The target was a MerR-family transcriptional regulator from Pseudomonadota, possibly a single domain of it.

Target sequence: MKLLDISVFSELSGVSPSILRYYEEIGLIHSVARKELRLQFDTQVTTQHALISLGKMAGFSLEKIKGMLAKDGTPQ

Starting nanobody, numbered sequentially rather than by an antibody scheme: QVQLAETGGGLVQPGGARTLSCAASESITSLYAMGWYRQAPGKPRELVAEIDDSGRKYYGDSLKGRFTISRDNAANTVNLQMNNLAPEDTALYYCNAIRIRRGEISPYWGQGTQVTVSS

Structure prediction before any mutation:
């Protein structure tokens, strides 16, 4: 499993660690592990962050974006 | 409308130490997080340190434990202790604050204070 530390994710995304922690606390993104109390993410979290950024640019609230991401199953 | 004022910048010799302070226009206990970023000429701005309302601290990887962030509620400041300074630490240092209310995330920035490490 490839792990992305919250500090590295912060640098890659341009989003402060505390905002990423807030995103995790409200369920917008999900950590997969902790190393010495530091959140660790699957590398797919960068895709989730890109979707969050797009939703914010479109004017959606974080709560709305969370609902959209949770329903991103594949009903055909 | 959170206003941030940095102090403590200036010229320092290699190996020296310096403390930066950031005063906020409202109580820092009402802010979700505060921290420090820096930007050297020709480089992107990078995280130095951040402390949140629960006291969790985050540091940039390149700092190797030389910097310590702390919160002083009585003085209403967030402080950055910088030790063993080197020329590569020369940068404009910015205070940052994050307010979150009703799911709205609002960042605030100070004007920056210059730290210059030279022989």
């Amino acid at each position: 499993m490839k792990l992305l530390d919250i500090s590295v994710f912060s640098e890659l995304s341009g989003v402060s660690p505390s905002i990423l922690r807030y995103y995790e606390e409200i369920g917008l993104i999900h950590s997969v592990a902790r190393k010495e109390l530091r959140l660790q993410f699957d590398t797919q979290v960068t895709t989730q962050h890109a979707l969050i950024s797009l939703g914010k640019m479109a004017g959606f609230s974080l709560e709305k974006i969370k609902g959209m991401l949770a329903k991103d199953g594949t009903p055909q | 409308q959170v206003q941030l004022a940095e102090t403590g910048g200036g010229l320092v010799q290699p190996g020296g130490a310096r403390t930066l302070s950031c005063a906020a226009s409202e109580s820092i206990t009402s802010l979700y997080a505060m921290g420090w970023y820096r930007q050297a000429p020709g480089k992107p701005r990078e995280l130095v340190a951040e402390i949140d309302d629960s006291g969790r601290k985050y540091y940039g990887d390149s700092l190797k434990g030389r910097f310590t962030i702390s919160r002083d509620n009585a003085a209403n400041t967030v402080n950055l202790q910088m030790n063993n300074l080197a020329p590569e630490d020369t940068a404009l240092y910015y205070c940052n604050a994050i307010r979150i209310r009703r799911g709205e995330i609002s960042p605030y920035w100070g004007q920056g204070t210059q730290v210059t490490v030279s022989s």

Every structure and binding outcome here is a computed prediction, not a measurement.

## Candidate 1: position 50

The first mutation was E to K at position 50, in CDR2, where the glutamate hydrogen-bonded to target S16 and S18. The predicted effect on binding was strongly negative, so the starting design remained the reference. No reliable pose emerged, probably because lysine cannot accept hydrogen bonds as a carboxylate does.

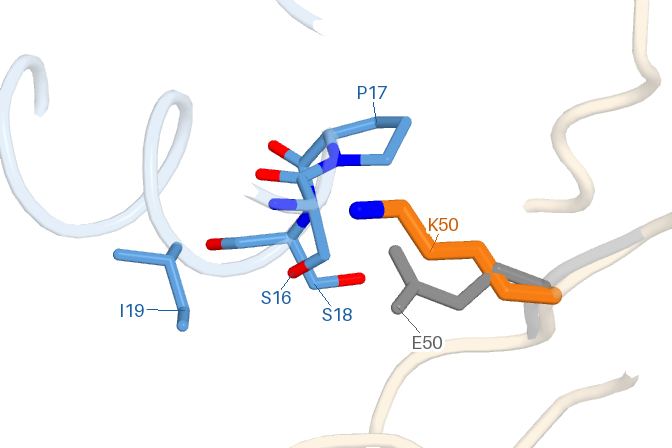
E to K at position 50, laid onto the reference pose, with the old side chain gray, the new one orange and target S16, P17, S18 and I19 blue. The close-ups each come from a single predicted structure, whose polar contacts are dashed; only those that persist from model to model count as bonds in the text.

## Candidate 2: position 105

In CDR3, I to K at position 105 replaced a side chain resting against target I19, Y22, Y23 and L62. This variant was a worse predicted binder than the reference. The lysine kept only I19 and lay near target K56, suggesting both lost hydrophobic packing and charge repulsion.

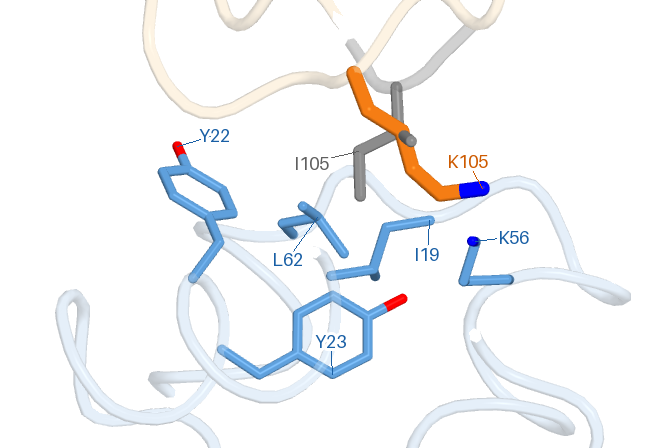
I to K at position 105, with target I19, Y22, Y23, K56 and L62.

## Candidate 3: position 100

I to L at position 100 altered a CDR3 contact with target Y22. It seemed to leave predicted affinity intact and was not kept. Leucine met the same ring, as suits a similar hydrophobe, while binder Y32 traded its hydrogen bond to target E25 for one to the S18 backbone.

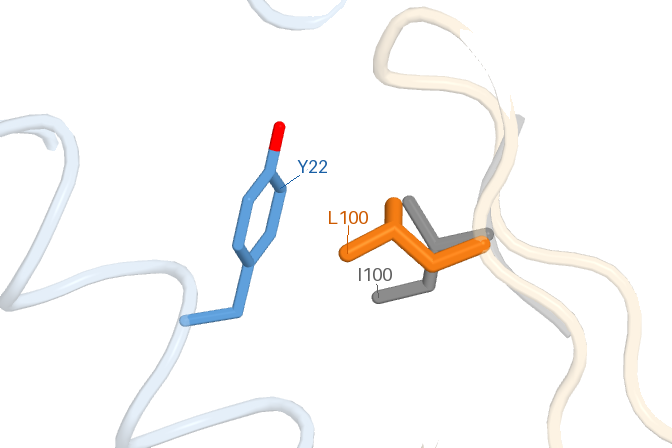
I to L at position 100, beside target Y22.

## Candidate 4: positions 59 and 105

Y to H at position 59, in CDR2, came with I to F at position 105. The tyrosine had grazed target S7, and the isoleucine had covered I19, Y22, Y23 and L62. The computed effect on binding was neutral, and neither was retained.

H59 had no lasting contact, and F105 kept all its partners but Y22. Binder G103 gained a backbone hydrogen bond to target Y22, and binder E104 engaged S61 and L62, so gains may have offset losses.

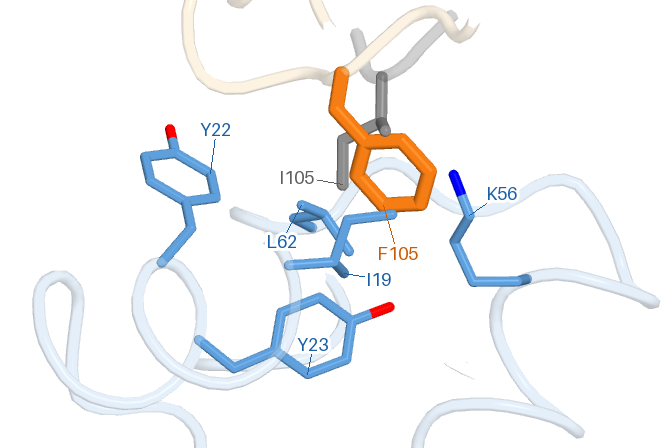
I to F at position 105, with target I19, Y22, Y23, K56 and L62.

## Candidate 5: positions 33 and 56

A to G at position 33, in CDR1, accompanied R to L at position 56, in CDR2. The alanine had brushed target S18, while the arginine lay against the like-charged target R21. The variant was a better predicted binder and became the reference.

G33 still only brushed S18, but L56 settled against target L37 and R38. Binder E50 gained contact with target P17 and lost its hydrogen bond to S16. Relief of repulsion is a plausible reason, though neither mutation was tested alone.

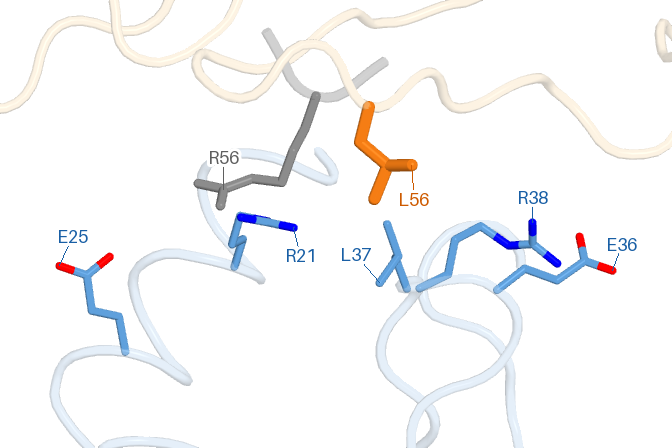
R to L at position 56, with target R21, E25, E36, L37 and R38.

## Candidate 6: positions 32 and 33

Y to V at position 32 was paired with G to A at position 33, restoring the alanine beside target S18. The CDR1 tyrosine had contacted target S18 and Y22 and hydrogen-bonded to E25. The pair seemed to diminish modelled affinity and was dropped.

Both new residues merely skimmed S18, and binder E50 lost its packing there. Valine was probably too short to replace the tyrosine, although the alanine may have contributed.

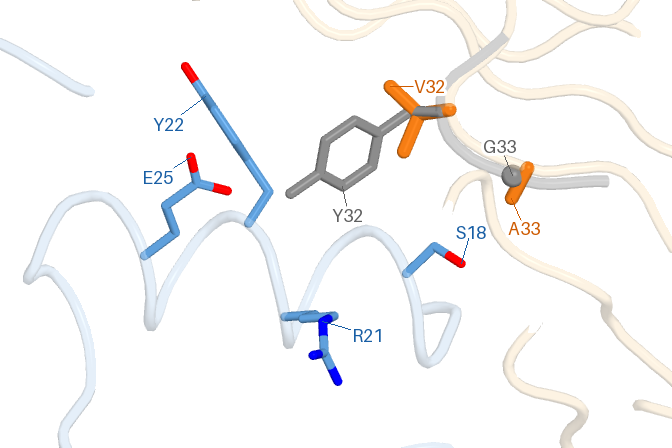
Y to V at position 32 and G to A at position 33, with target S18, R21, Y22 and E25.

## Candidate 7: positions 32 and 52

Y to M at position 32 removed the same tyrosine, while D to F at position 52 removed a CDR2 aspartate salt-bridged to target R21. The predicted effect on binding was severely negative, and the reference stood. The complex could not be modelled with confidence. Losing polar contacts at both sites may explain this, but their shares could not be separated.

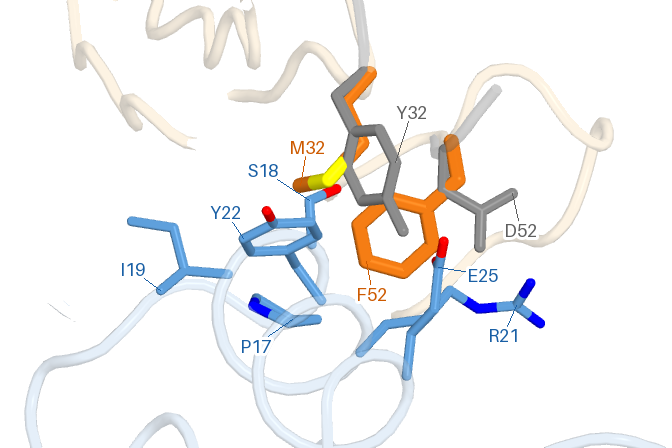
Y to M at position 32 and D to F at position 52, laid onto the reference pose near target S18, R21, Y22 and E25.

## Candidate 8: position 29

T to S at position 29 changed a CDR1 residue with no persistent target contact. The variant was predicted to bind as well as the reference and was not adopted. Serine made no stable contact either, so the missing methyl group presumably mattered little.

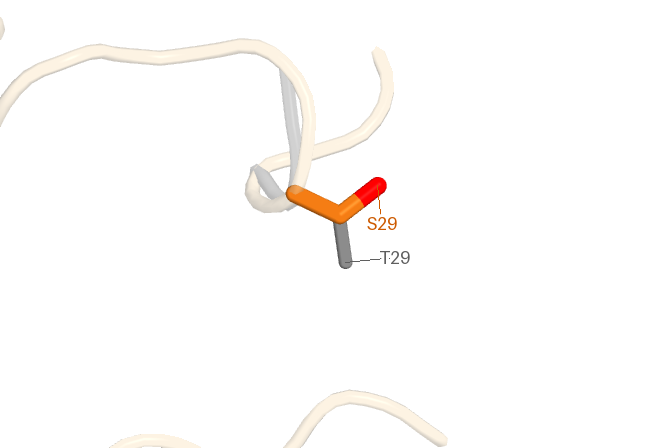
T to S at position 29, with no target residue near enough to draw.

## Candidate 9: position 52

D to W at position 52 replaced only the aspartate paired with target R21. It appeared to diminish predicted affinity sharply and was discarded. Tryptophan lay against target P17, S18 and R21, and binder Y32 gained a hydrogen bond to the Y22 backbone, but binder L56 lost target R38. The added packing apparently could not repay the lost salt bridge.

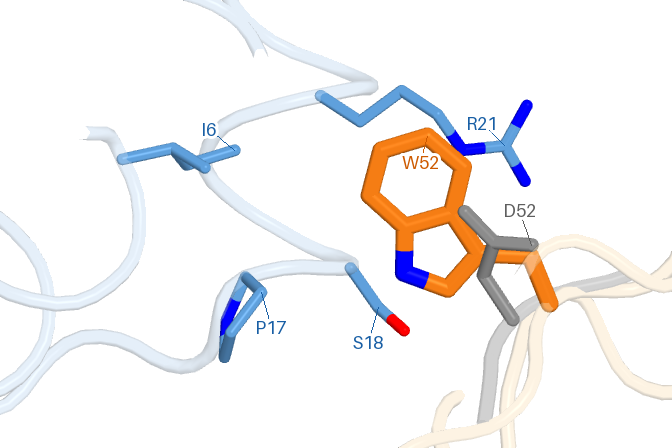
D to W at position 52, with target I6, P17, S18 and R21.

## Candidate 10: positions 50 and 98

E to L at position 50 came with I to F at position 98, in CDR3. The glutamate had touched target P17 and hydrogen-bonded to S18, and the isoleucine had rested on I19. The computed effect on binding was strongly negative, so neither was kept. There was no dependable pose. Leucine's inability to hydrogen-bond was a likely factor, though the bulkier phenylalanine could also have interfered.

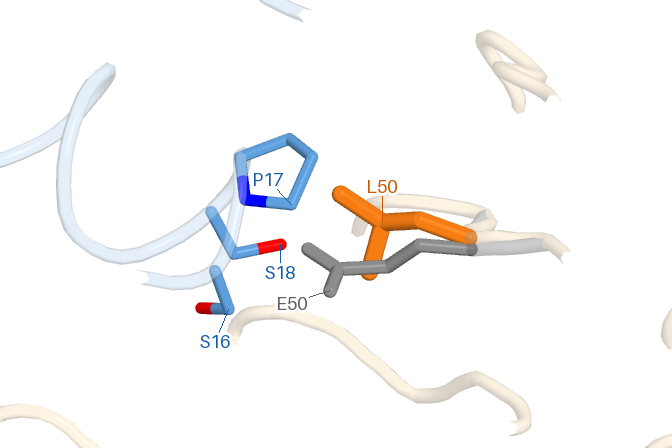
E to L at position 50, laid onto the reference pose beside target S16, P17 and S18.

## Candidate 11: positions 58 and 103

Y to K at position 58, in CDR2, was combined with G to K at position 103, in CDR3. The tyrosine had lain against target I6, P17 and R38, whereas the glycine scarcely reached Y22 and L62. This was a far worse predicted binder than the reference, and no convincing pose was found. Replacing an aromatic ring with a positive charge near target R38 could have been costly, but this pair alone could not establish that.

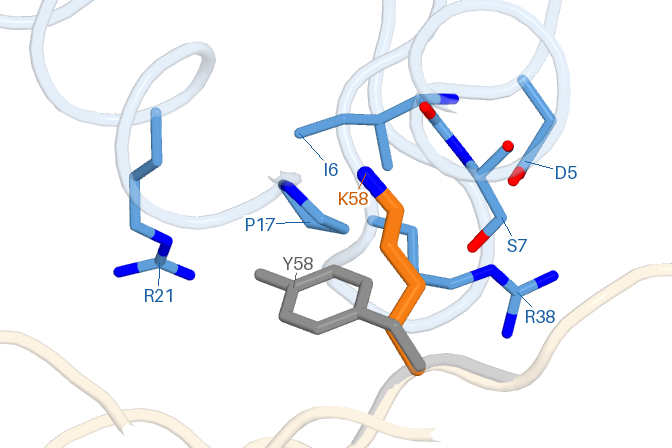
Y to K at position 58, laid onto the reference pose near target I6, P17, R21 and R38.

## Candidate 12: positions 33 and 100

G to D at position 33 and I to V at position 100 altered a glancing contact with target S18 and a packing contact with Y22, respectively. Together they seemed to diminish computed affinity greatly and were set aside. With no trustworthy pose, contacts offered no explanation. Aspartate may have crowded the site, or valine may have fallen short of Y22.

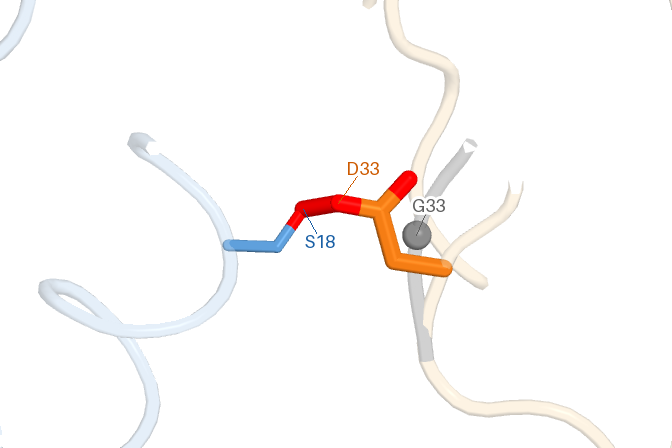
G to D at position 33, beside target S18.

## Candidate 13: positions 33 and 50

G to L at position 33 and E to S at position 50 both changed neighbours of target S18, which the glycine grazed and the glutamate hydrogen-bonded. The predicted effect on binding was heavily negative, leaving the reference unchanged. The binder could not be placed reliably. Serine probably lacked the glutamate's reach, and leucine may have needed more room than was available.

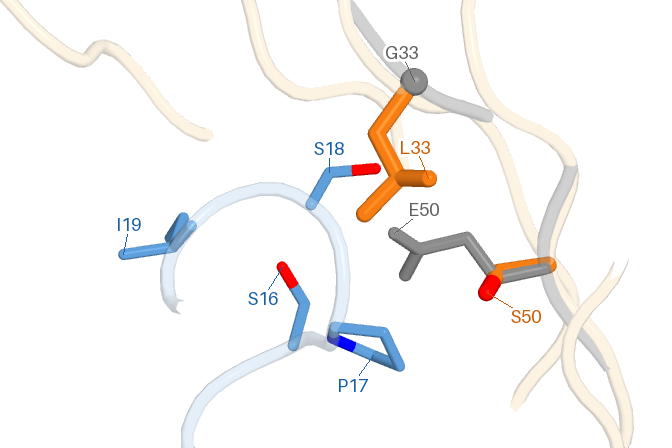
E to S at position 50 and G to L at position 33, laid onto the reference pose by target S16, P17, S18 and I19.

## Candidate 14: position 56

L to Y at position 56 replaced the leucine lying against target L37 and R38. The variant was expected to be a worse binder than the reference. Tyrosine kept L37 but touched R21 in place of R38. Arginine here had also contacted R21, suggesting that the smaller leucine better suited the L37 and R38 surface.

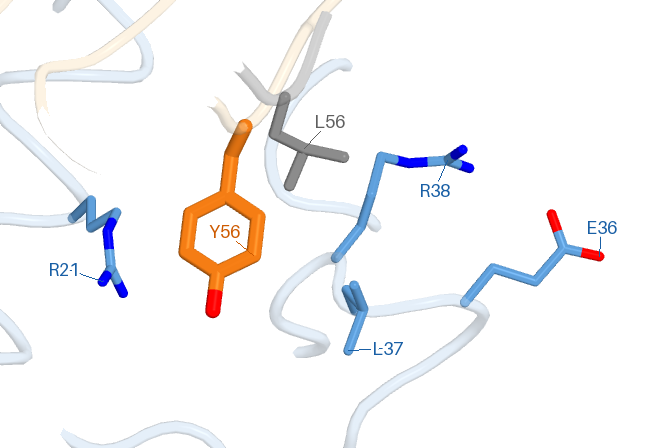
L to Y at position 56, with target R21, E36, L37 and R38.

## Candidate 15: position 103

G to K at position 103 now came alone, at the glycine that skimmed target Y22 and L62. It seemed to leave modelled affinity intact and was not carried forward. Lysine only grazed target Y22 and E63, while binder I98 gained contact with S18. This tolerance pointed to the mutation of Y58 as the main liability in candidate 11.

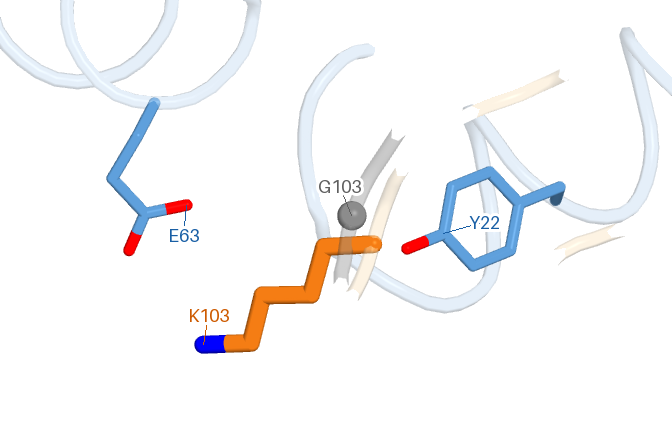
G to K at position 103, with target Y22 and E63.

## Candidate 16: position 100

I to P at position 100 changed the isoleucine resting on target Y22. The computed effect on binding was negative, and isoleucine stayed. Proline still met Y22, and binder Y32, K57 and I98 gained contacts, but binder E50 lost its packing against target S18, as did I105 against L62. Proline's constrained backbone may have shifted CDR3 unfavorably.

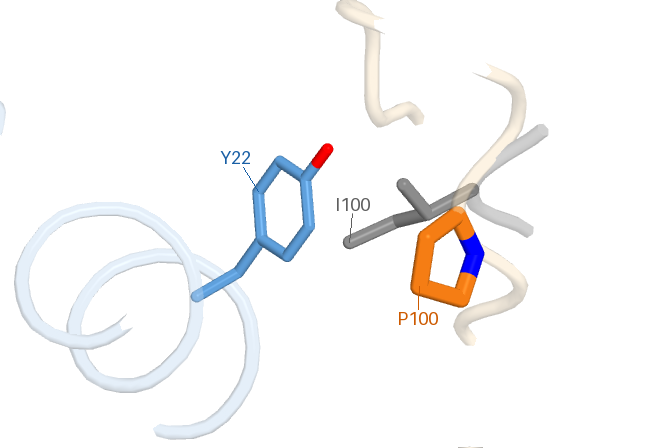
I to P at position 100, beside target Y22.

## Candidate 17: positions 57 and 107

K to D at position 57, in CDR2, came with P to E at position 107, in CDR3. Neither original residue had held a stable target contact. The variant was a better predicted binder than the reference and replaced it.

D57 formed a salt bridge and a backbone hydrogen bond with target R38, and E107 leaned on target I19. Charge complementarity with R38 is an appealing explanation, but either mutation could have contributed.

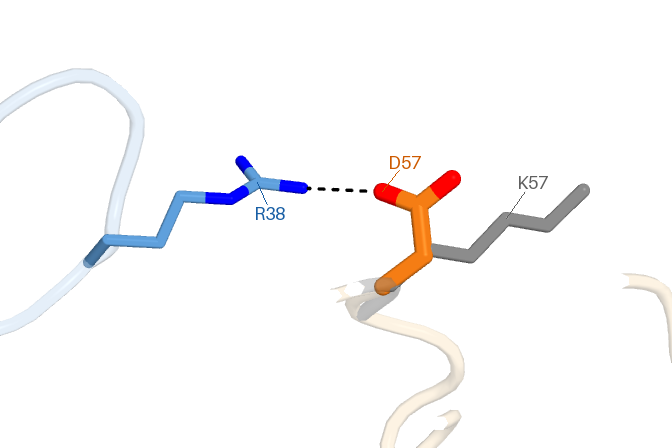
K to D at position 57, beside target R38.

## Candidate 18: position 105

I to W at position 105 replaced an isoleucine that by then contacted target I19, Y22 and L62. It seemed to enhance predicted affinity, and this candidate became the reference.

Tryptophan lay against target I19, Y23 and K56 and hydrogen-bonded to Y23. Binder Y32 gained hydrogen bonds to target R21, and framework Y37 reached target S16, while binder E107 lost I19. The indole probably helped by combining a broad, uncharged surface with a hydrogen-bond donor, a combination that isoleucine, phenylalanine and lysine all lack.

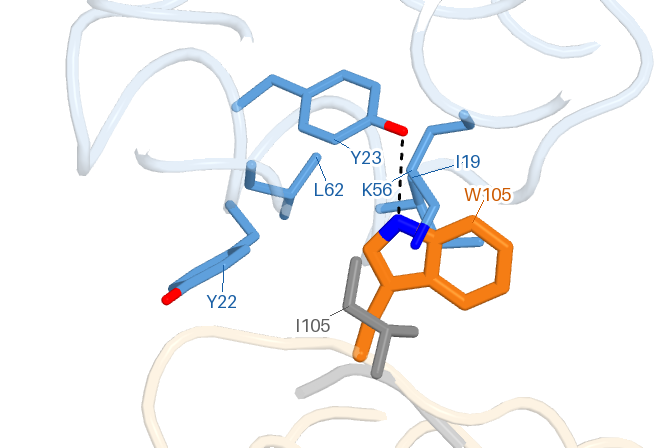
I to W at position 105, with target I19, Y22, Y23, K56 and L62.

## Candidate 19: positions 32 and 104

Y to K at position 32 was paired with E to L at position 104, in CDR3. The tyrosine had engaged target S18, R21, Y22 and E25. The glutamate had salt-bridged target K56, touched S61 and hydrogen-bonded to the L62 backbone. The predicted effect on binding was negative, and neither was kept.

K32 retained S18 and Y22 and formed a salt bridge with E25, but sat near the positive R21. L104 only brushed Y22, and binder Y37 and E50 lost packing against target S16 and S18, respectively. Both repulsion and lost polar contacts plausibly mattered.

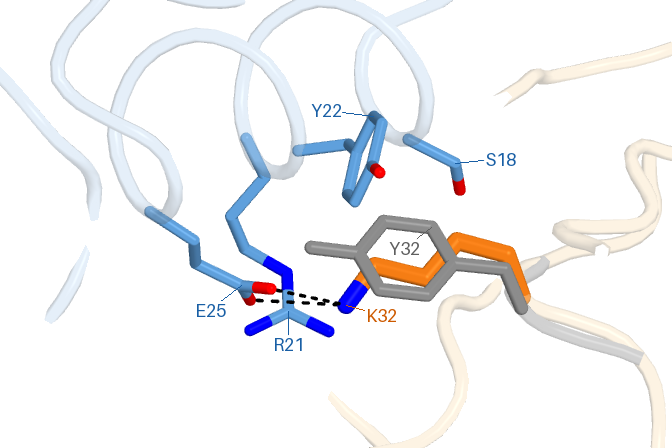
Y to K at position 32, with target S18, R21, Y22 and E25.

## The resulting design

Candidate 18 was the best overall, predicted to bind far better than the starting nanobody. Its new residues were G33, L56, D57, W105 and E107.

Final sequence: QVQLAETGGGLVQPGGARTLSCAASESITSLYGMGWYRQAPGKPRELVAEIDDSGLDYYGDSLKGRFTISRDNAANTVNLQMNNLAPEDTALYYCNAIRIRRGEWSEYWGQGTQVTVSS

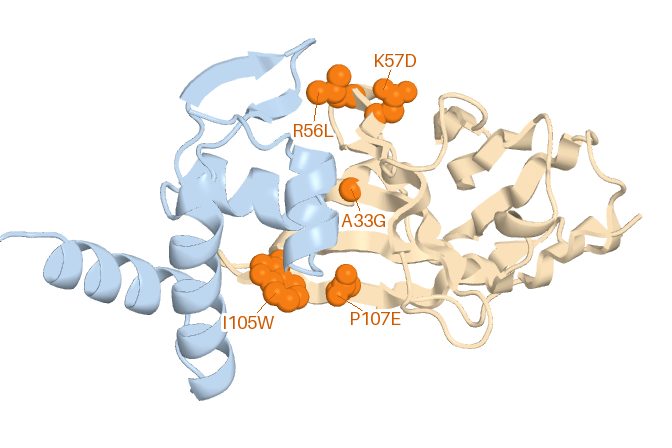
The whole final complex, with the target pale blue, the binder pale orange and the side chains that differ from the start as orange spheres.

## What the target wants

The predictions favored acidic binder residues facing the target's polar and basic groups: E50 at S18, D52 and D53 at R21, D57 at R38 and E104 at K56. Of these, only D52 was tested by a single mutation.

Around them, the models favored aromatic and aliphatic packing. Binder Y32 spanned target S18, R21, Y22 and E25, Y58 covered I6, P17 and R38, and W105 met I19, Y23 and K56. Leucine suited position 56, isoleucine or leucine served at 100, and I98 rested on target S18 and I19. Position 33 appeared best kept small, although it never changed alone, while 29 and 103 tolerated the substitutions tried.

The predictions argued against removing the carboxylates at 50 and 52 or the tyrosines at 32 and 58, and against proline at 100 or tyrosine at 56. They also disfavored positive charges placed close to target R21, R38 or K56.